The target was a metal transporter from Bacteroidota.

Target sequence: MKTKTFFIAIICALTLTSFTSKAQSKIVTASIKVYGNCSMCKKRIETALDHKGIKKAEWSPKTKELQVVYNSDKISETEIHNIIAKVGHDTDKVKAKDETYAALPFCCLYRDHEMKDHH

Starting nanobody binder, numbered sequentially like the target: QVQLVESGGGLVQAGGTLKLSCAASGSGIKVFNMAWYRQAPGKQRELVASITVADIPEYADSVKGRFTISKDNAENTLYLRMNSLKPEDTAVYYCKALILRGGRLRFYWGQGTQVTVSS

Structure prediction before any mutation:
């Protein structure tokens, strides 16, 4: 029965490779729906995303889509949504607080459906 | 009931001055951003000037340097001082405000006040 003891030691040695954990280089590209109207909104949204974990952030007033490239080891997509909402812009997943939204310039009050259609 | 009531419109000669007022009233209201719009006959309603809760004004290019927006936060009253008036300033002027009441944040319009600038 001496050979079985050596096989147990080998199995333990193989498990050591599992702690080399997956340092997953996590450059993630995402498209996030962000509500806004104009170039002032674009500047506000993109400035708020000036973050060490974000490599690119570009929001389009036409499509309402934010193209973001980020390092998931430094910032999560949830944090990106929260940053955007903290400066007054709704996303598909997070609403800005009413008082923060209401403090935006009038041209940036994107919850106003009447302004979009009639003005 | 929330009301916005404009006043101060009238007939004035070109080069003249008018001051418009808009009083917001209602039980339990909190007034946020306010704006002046105008609509000339056969034209779309357009933003003239707006002011944030932080008293930051914005102006349409056509009125910069001639018009001054201000508000009295204690009285929930919006003003528009219009200097160097031109015939093309002839329009119905509307007050618009973002108002919180009963946990609901909504846009409200005044009834409008006529401004007529004769050449």
């Amino acid at each position: 029965m001496k050979t079985k003891t050596f096989f147990i030691a080998i199995i333990c040695a193989l498990t050591l490779t599992s702690f080399t954990s997956k340092a997953q280089s996590k450059i993630v590209t995402a498209s996030i729906k962000v509500y806004g109207n104009c170039s002032m909104c674009k500047k506000r949204i993109e400035t708020a995303l000036d973050h060490k974990g974000i490599k690119k952030a570009e929001w389009s007033p036409k499509t309402k889509e934010l193209q973001v490239v980020y390092n998931s080891d430094k910032i999560s997509e949830t944090e990106i949504h929260n940053i955007i909402a903290k400066v007054g812009h709704d996303t598909d997943k997070v609403k800005a607080k009413d008082e923060t939204y209401a403090a935006l310039p009038f041209c940036c009050l994107y919850r106003d459906h009447e302004m979009k259609d009639h003005h | 009931q929330v009301q916005l009531v404009e006043s101060g419109g009238g007939l004035v000669q070109a080069g003249g001055t008018l001051k418009l007022s808009c009083a917001a009233s209602g039980s339990g209201i909190k007034v946020f951003n306010m704006a002046w719009y105008r609509q000339a006959p056969g034209k779309q309603r357009e933003l003239v000037a707006s002011i944030t809760v932080a008293d930051i004004p914005e102006y349409a290019d056509s009125v910069k340097g001639r018009f001054t927006i201000s508000k009295d936060n204690a009285e929930n009253t919006l003003y528009l001082r219009m200097n160097s008036l031109k015939p093309e300033d002839t329009a119905v002027y509307y007050c618009k405000a973002l108002i919180l009441r009963g946990g609901r944040l909504r846009f409200y319009w005044g009834q409008g006040t006529q401004v007529t600038v004769s050449s």

All complexes were modeled, and all binding outcomes are predictions from those models rather than measurements.

## F32T/S50R

Binder F32 (CDR1) packed on target E99 and A102, and binder S50 (CDR2) on target F106. The F32T/S50R variant was predicted to bind far worse and had no reliable pose. Lost packing or crowding by arginine could have been responsible.

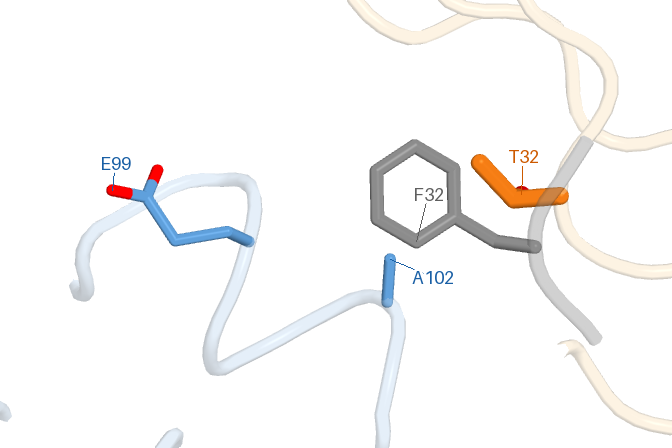
F32T near target E99 and A102, with the old side chain gray, the new one orange and target residues blue. Each close-up shows one of several predicted models, with close polar atoms joined by dashes; the description keeps to bonds found in a majority of the models.

## K30R/F32H

In CDR1, K30 formed a salt bridge with target E99, beside F32. K30R/F32H left predicted binding about level with the parent sequence, which was retained. R30 had no stable contact and H32 kept only target A102, suggesting that the E99 contacts were dispensable.

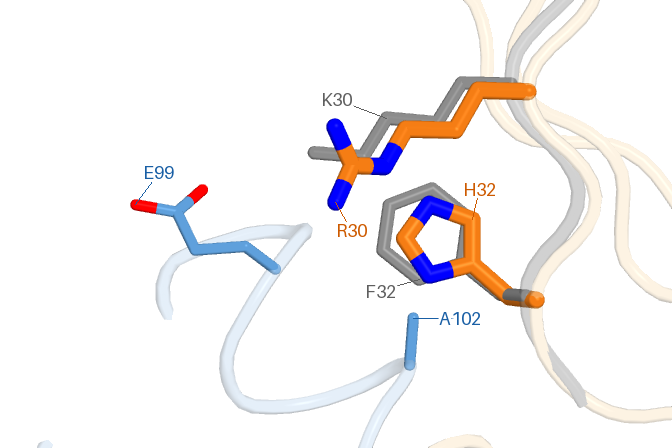
K30R and F32H with target E99 and A102.

## V31I/F32L

CDR1 residue V31 had no stable target contact, while F32 lay against target E99 and A102. The computed verdict on V31I/F32L was improved binding, and it became the parent sequence. I31 also lacked stable contacts, and L32 packed on A102. Leucine may have suited this small nonpolar helix residue, although neither edit was tested alone.

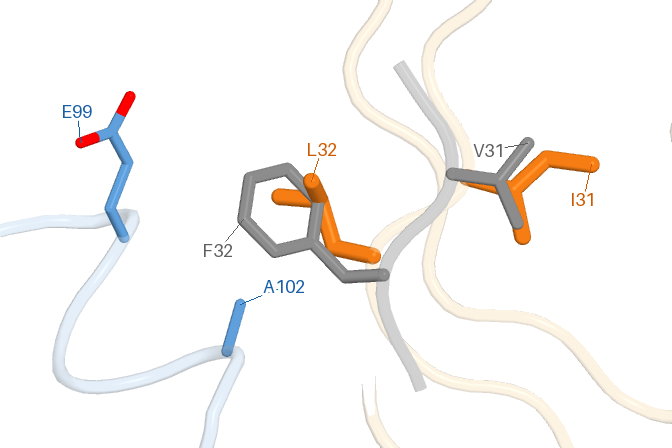
V31I and F32L with target E99 and A102.

## V53P/E58D

Neither V53 nor E58, both in CDR2, contacted the target consistently in the parent sequence. The predicted outcome of V53P/E58D was a gain in binding, and both edits were carried forward. P53 packed on target A103, while D58 grazed target M40 and C107. The rigid proline may have steadied the loop against the helix.

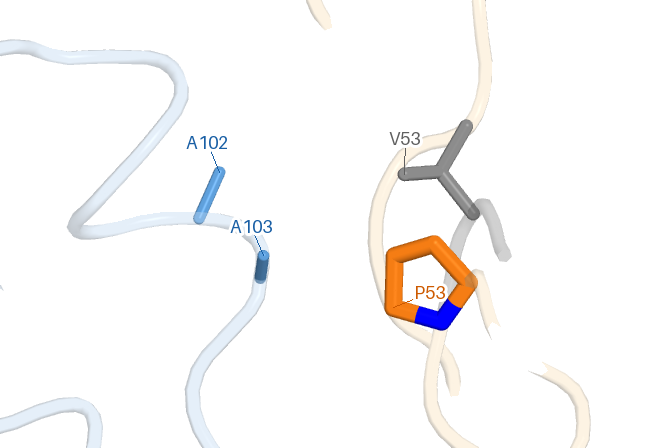
V53P with target A102 and A103.

## D58V/L105R

Binder D58 grazed target M40 and C107, and L105 (CDR3) packed on target D98. Modeling rated D58V/L105R strongly detrimental. V58 packed on target M40 and P105, and R105 formed a salt bridge with target D112. However, the pose shifted, and binder K96 lost its own bridge to D112, L32 lost target A102, and L98 lost target Y101. The new contacts apparently did not compensate.

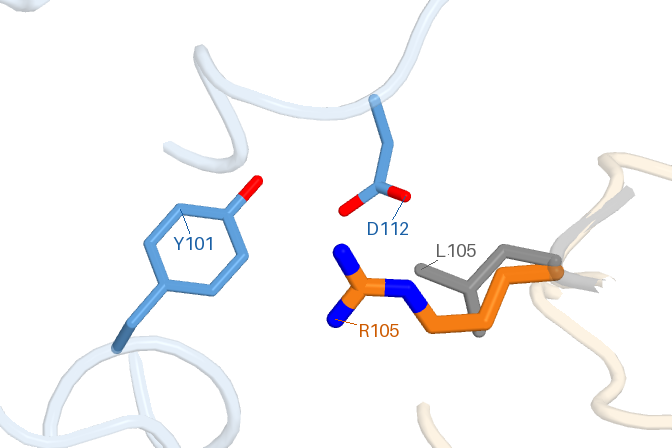
L105R with target Y101 and D112, the old binder superimposed on the new pose.

## L32P/F107L

Binder L32 touched target A102, and F107 (CDR3) packed on target F106, L109 and D112. The L32P/F107L variant was expected to bind much worse. P32 kept A102, while L107 exchanged F106 and L109 for target M115 and a backbone hydrogen bond with H118. Binder L105 gained A102, but L98 lost target Y101. Proline may have distorted CDR1, or leucine may have given up aromatic packing without adequate replacement.

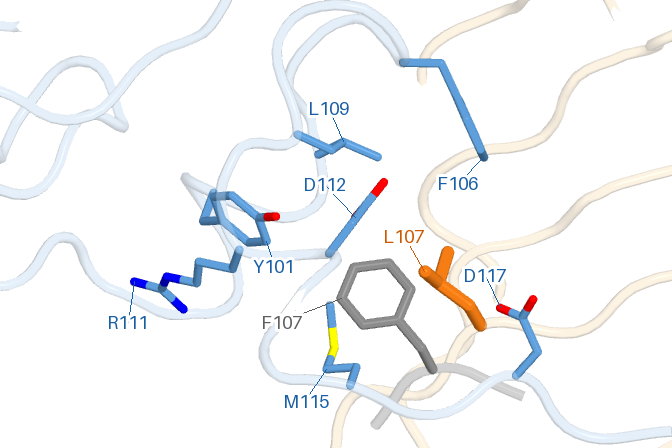
F107L with target Y101, F106, L109, R111, D112, M115 and D117.

## N33M/S50V

N33 (CDR1) hydrogen-bonded to the backbone of target A102 and L104 and packed on F106 and L109, while binder S50 also touched F106. N33M/S50V sent predicted binding sharply down. Both new residues touched only F106, and the pose shifted, costing contacts including that of binder P53 with target A103. Methionine cannot reproduce the amide's hydrogen bonds, which probably helped position the binder.

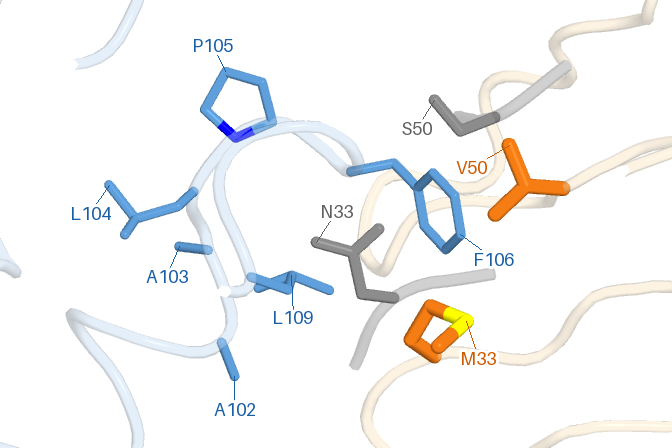
N33M and S50V with target A102, A103, L104, P105, F106 and L109.

## P53Y/L98M

Binder P53 rested on target A103, and L98 (CDR3) on target Y101, A102 and L109. The modeled verdict on P53Y/L98M was greatly reduced binding. M98 kept the same partners, whereas Y53 moved to target E99 and A102. Binder K30 regained its salt bridge, but N33 lost its hydrogen bond to target L104 and F107 lost target F106. The bulky tyrosine may have disturbed the fit.

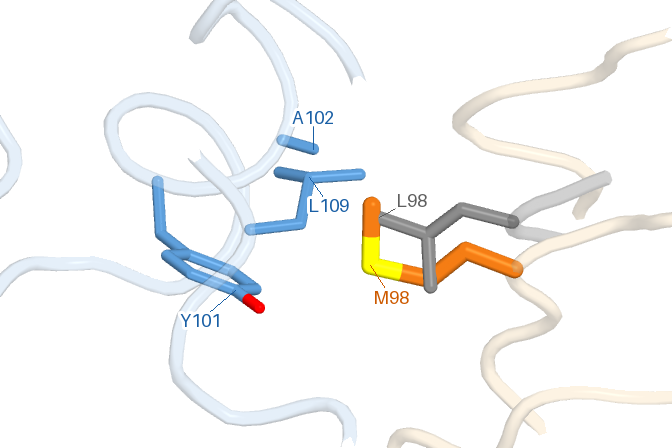
L98M with target Y101, A102 and L109.

## P53Y/K96A

Binder P53 touched target A103, while K96 (CDR3) packed on target F106 and paired with D112. The predicted outcome of P53Y/K96A was a large loss of binding, with no dependable pose. Alanine could not form the salt bridge, but the tyrosine may also have contributed.

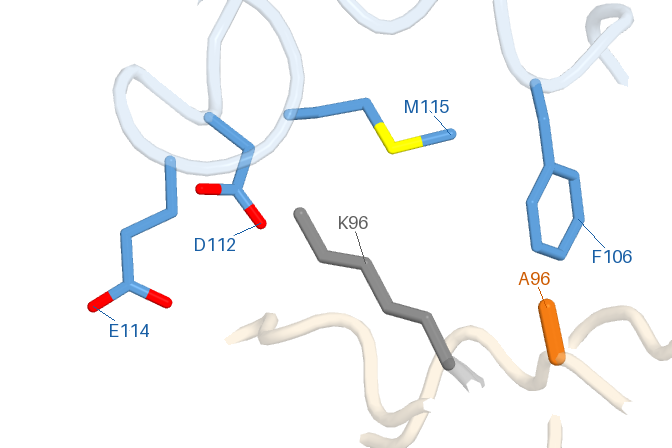
K96A with target F106, D112, E114 and M115.

## S50Y/P53D

In CDR2, S50 contacted target F106 and P53 contacted target A103. Modeling rated S50Y/P53D detrimental. Y50 packed on target P105 as well as F106, but D53 had no stable contact. A charged carboxylate was probably a poor partner for the methyl group of A103.

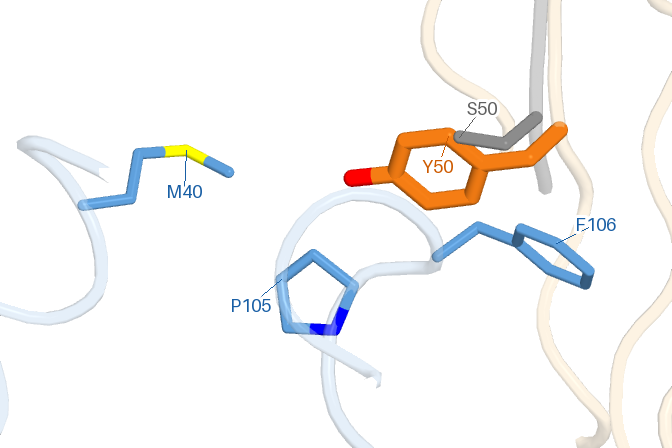
S50Y with target M40, P105 and F106.

## R101Q/F107K

In CDR3, R101 had no stable target contact, and F107 packed on target F106, L109 and D112. The R101Q/F107K variant was predicted to bind better and became the parent sequence.

Q101 likewise lacked stable contacts. K107 formed salt bridges with target D112 and D117, hydrogen-bonded to the backbone of D112 and M115, packed on M115 and D117, and bonded through its own backbone to H118. The pose shifted: binder L47 replaced N33 and K96 on target F106, and binder L98 exchanged target Y101 for M115. Lysine probably complemented the acidic residues in a way leucine could not, although R101Q may have contributed.

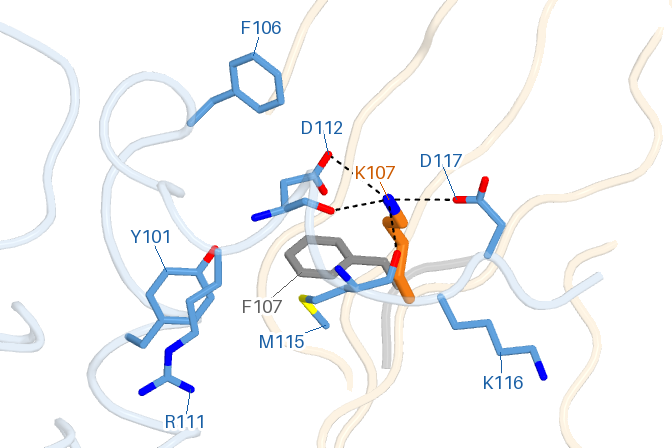
F107K with target Y101, F106, R111, D112, M115, K116 and D117.

## L98M/L105R

Binder L98 now packed on target A102, L109 and M115, and binder L105 on target D98, Y101, A102 and M115. L98M/L105R lowered predicted binding steeply and left the pose unresolved. Arginine may have been ill-suited to this largely nonpolar patch, though methionine could have shared the blame.

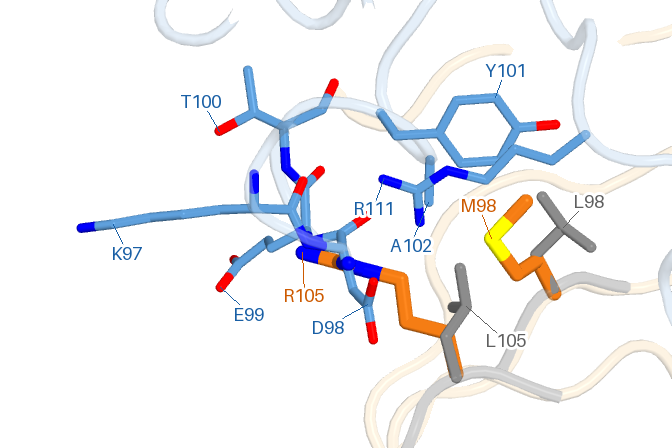
L98M and L105R, superimposed on the earlier design's pose, with target K97, D98, E99, T100, Y101, A102 and R111.

## L100I/L105I

L100 (CDR3) only brushed target E99, whereas binder L105 lay against target D98, Y101, A102 and M115. The computed verdict on L100I/L105I was severely reduced binding, without a reliable pose. Both edits preserved hydrophobicity, so isoleucine's branching near the backbone may have altered the packing or loop shape.

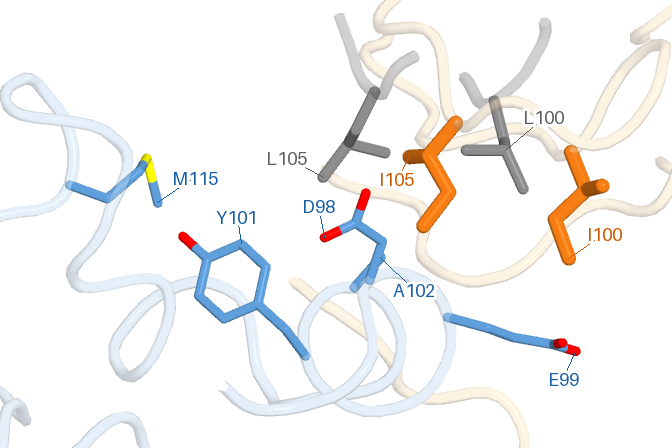
L100I and L105I with target D98, E99, Y101, A102 and M115.

## L105I/Y108N

Binder L105 occupied the same patch, and Y108 (CDR3) packed on target H118. The expected outcome of L105I/Y108N was a major loss of binding, and no pose could be assigned confidently. The recurrence of L105I suggested a need for leucine's shape, although removing the tyrosine ring could also have mattered.

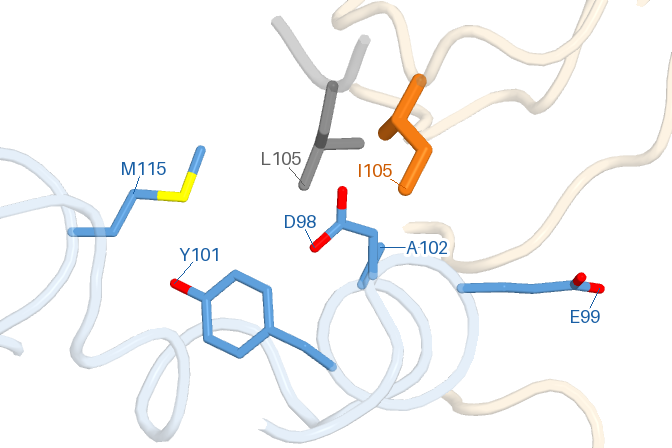
L105I with target D98, E99, Y101, A102 and M115.

## S50W/K96S

Binder S50 touched target F106, and binder K96 formed a salt bridge with target D112. Modeling rated S50W/K96S highly detrimental. W50 still packed on F106, but S96 had no stable contact. Binder N33 lost its hydrogen bond to target L104, and both N33 and L98 lost target L109. The missing charge and the bulk of tryptophan were both plausible causes.

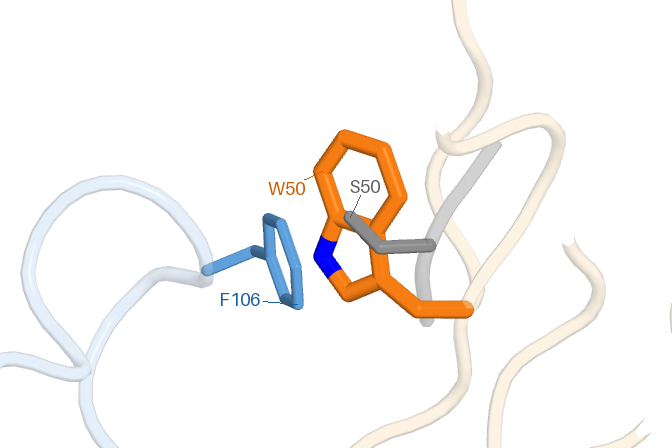
S50W with target F106.

## K96R/G103L

In CDR3, K96 paired with target D112, and G103 grazed target D98. The K96R/G103L variant was predicted to bind far worse. R96 kept D112 and added a salt bridge with target D117 and packing on F106, while L103 still only grazed D98. Binder N33 exchanged target L109 for F106, which binder L47 lost. These contacts did not readily explain the decline, but replacing glycine may have strained the loop.

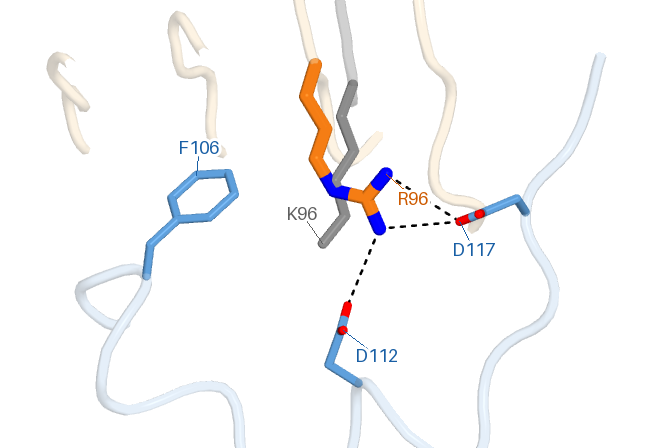
K96R with target F106, D112 and D117.

## Final design and target preferences

The best design carried V31I/F32L/V53P/E58D/R101Q/F107K. It was predicted to bind far better than the starting nanobody, with a confidently modeled interface.

Final sequence: QVQLVESGGGLVQAGGTLKLSCAASGSGIKILNMAWYRQAPGKQRELVASITPADIPDYADSVKGRFTISKDNAENTLYLRMNSLKPEDTAVYYCKALILQGGRLRKYWGQGTQVTVSS

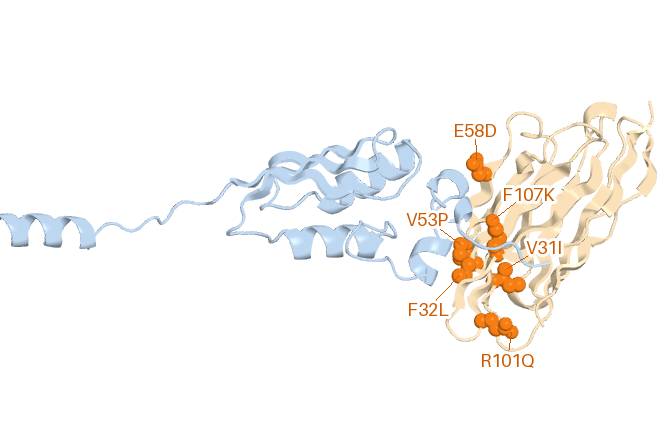
The final complex, with the target pale blue, the binder pale orange and side chains that differ from the start as orange spheres.

Because edits came in pairs, the preferences at individual positions remain inferences. Along the target helix spanning D98 to A103, the predictions favored close nonpolar packing from binder L32, P53, L98 and L105, with L98 and L105 also reaching target M115. They favored an amide at binder position 33 for hydrogen bonds to the backbone of target A102 and L104. Target F106 was best served by a small serine at binder position 50, alongside framework Y37 and L47.

Toward the target's C-terminus, the predictions favored lysines at binder positions 96 and 107, with both pairing with target D112 and K107 also with D117. Binder residues R106 to W109 held target D117 to H119 through packing and hydrogen bonds, including backbone bonds to H118.

The predictions disfavored variants with larger residues at binder position 50, tyrosine or aspartate at 53, methionine at 33 or 98, arginine or isoleucine at 105, or replacements for K96. Added contacts were generally not favored when they came at the expense of this established fit.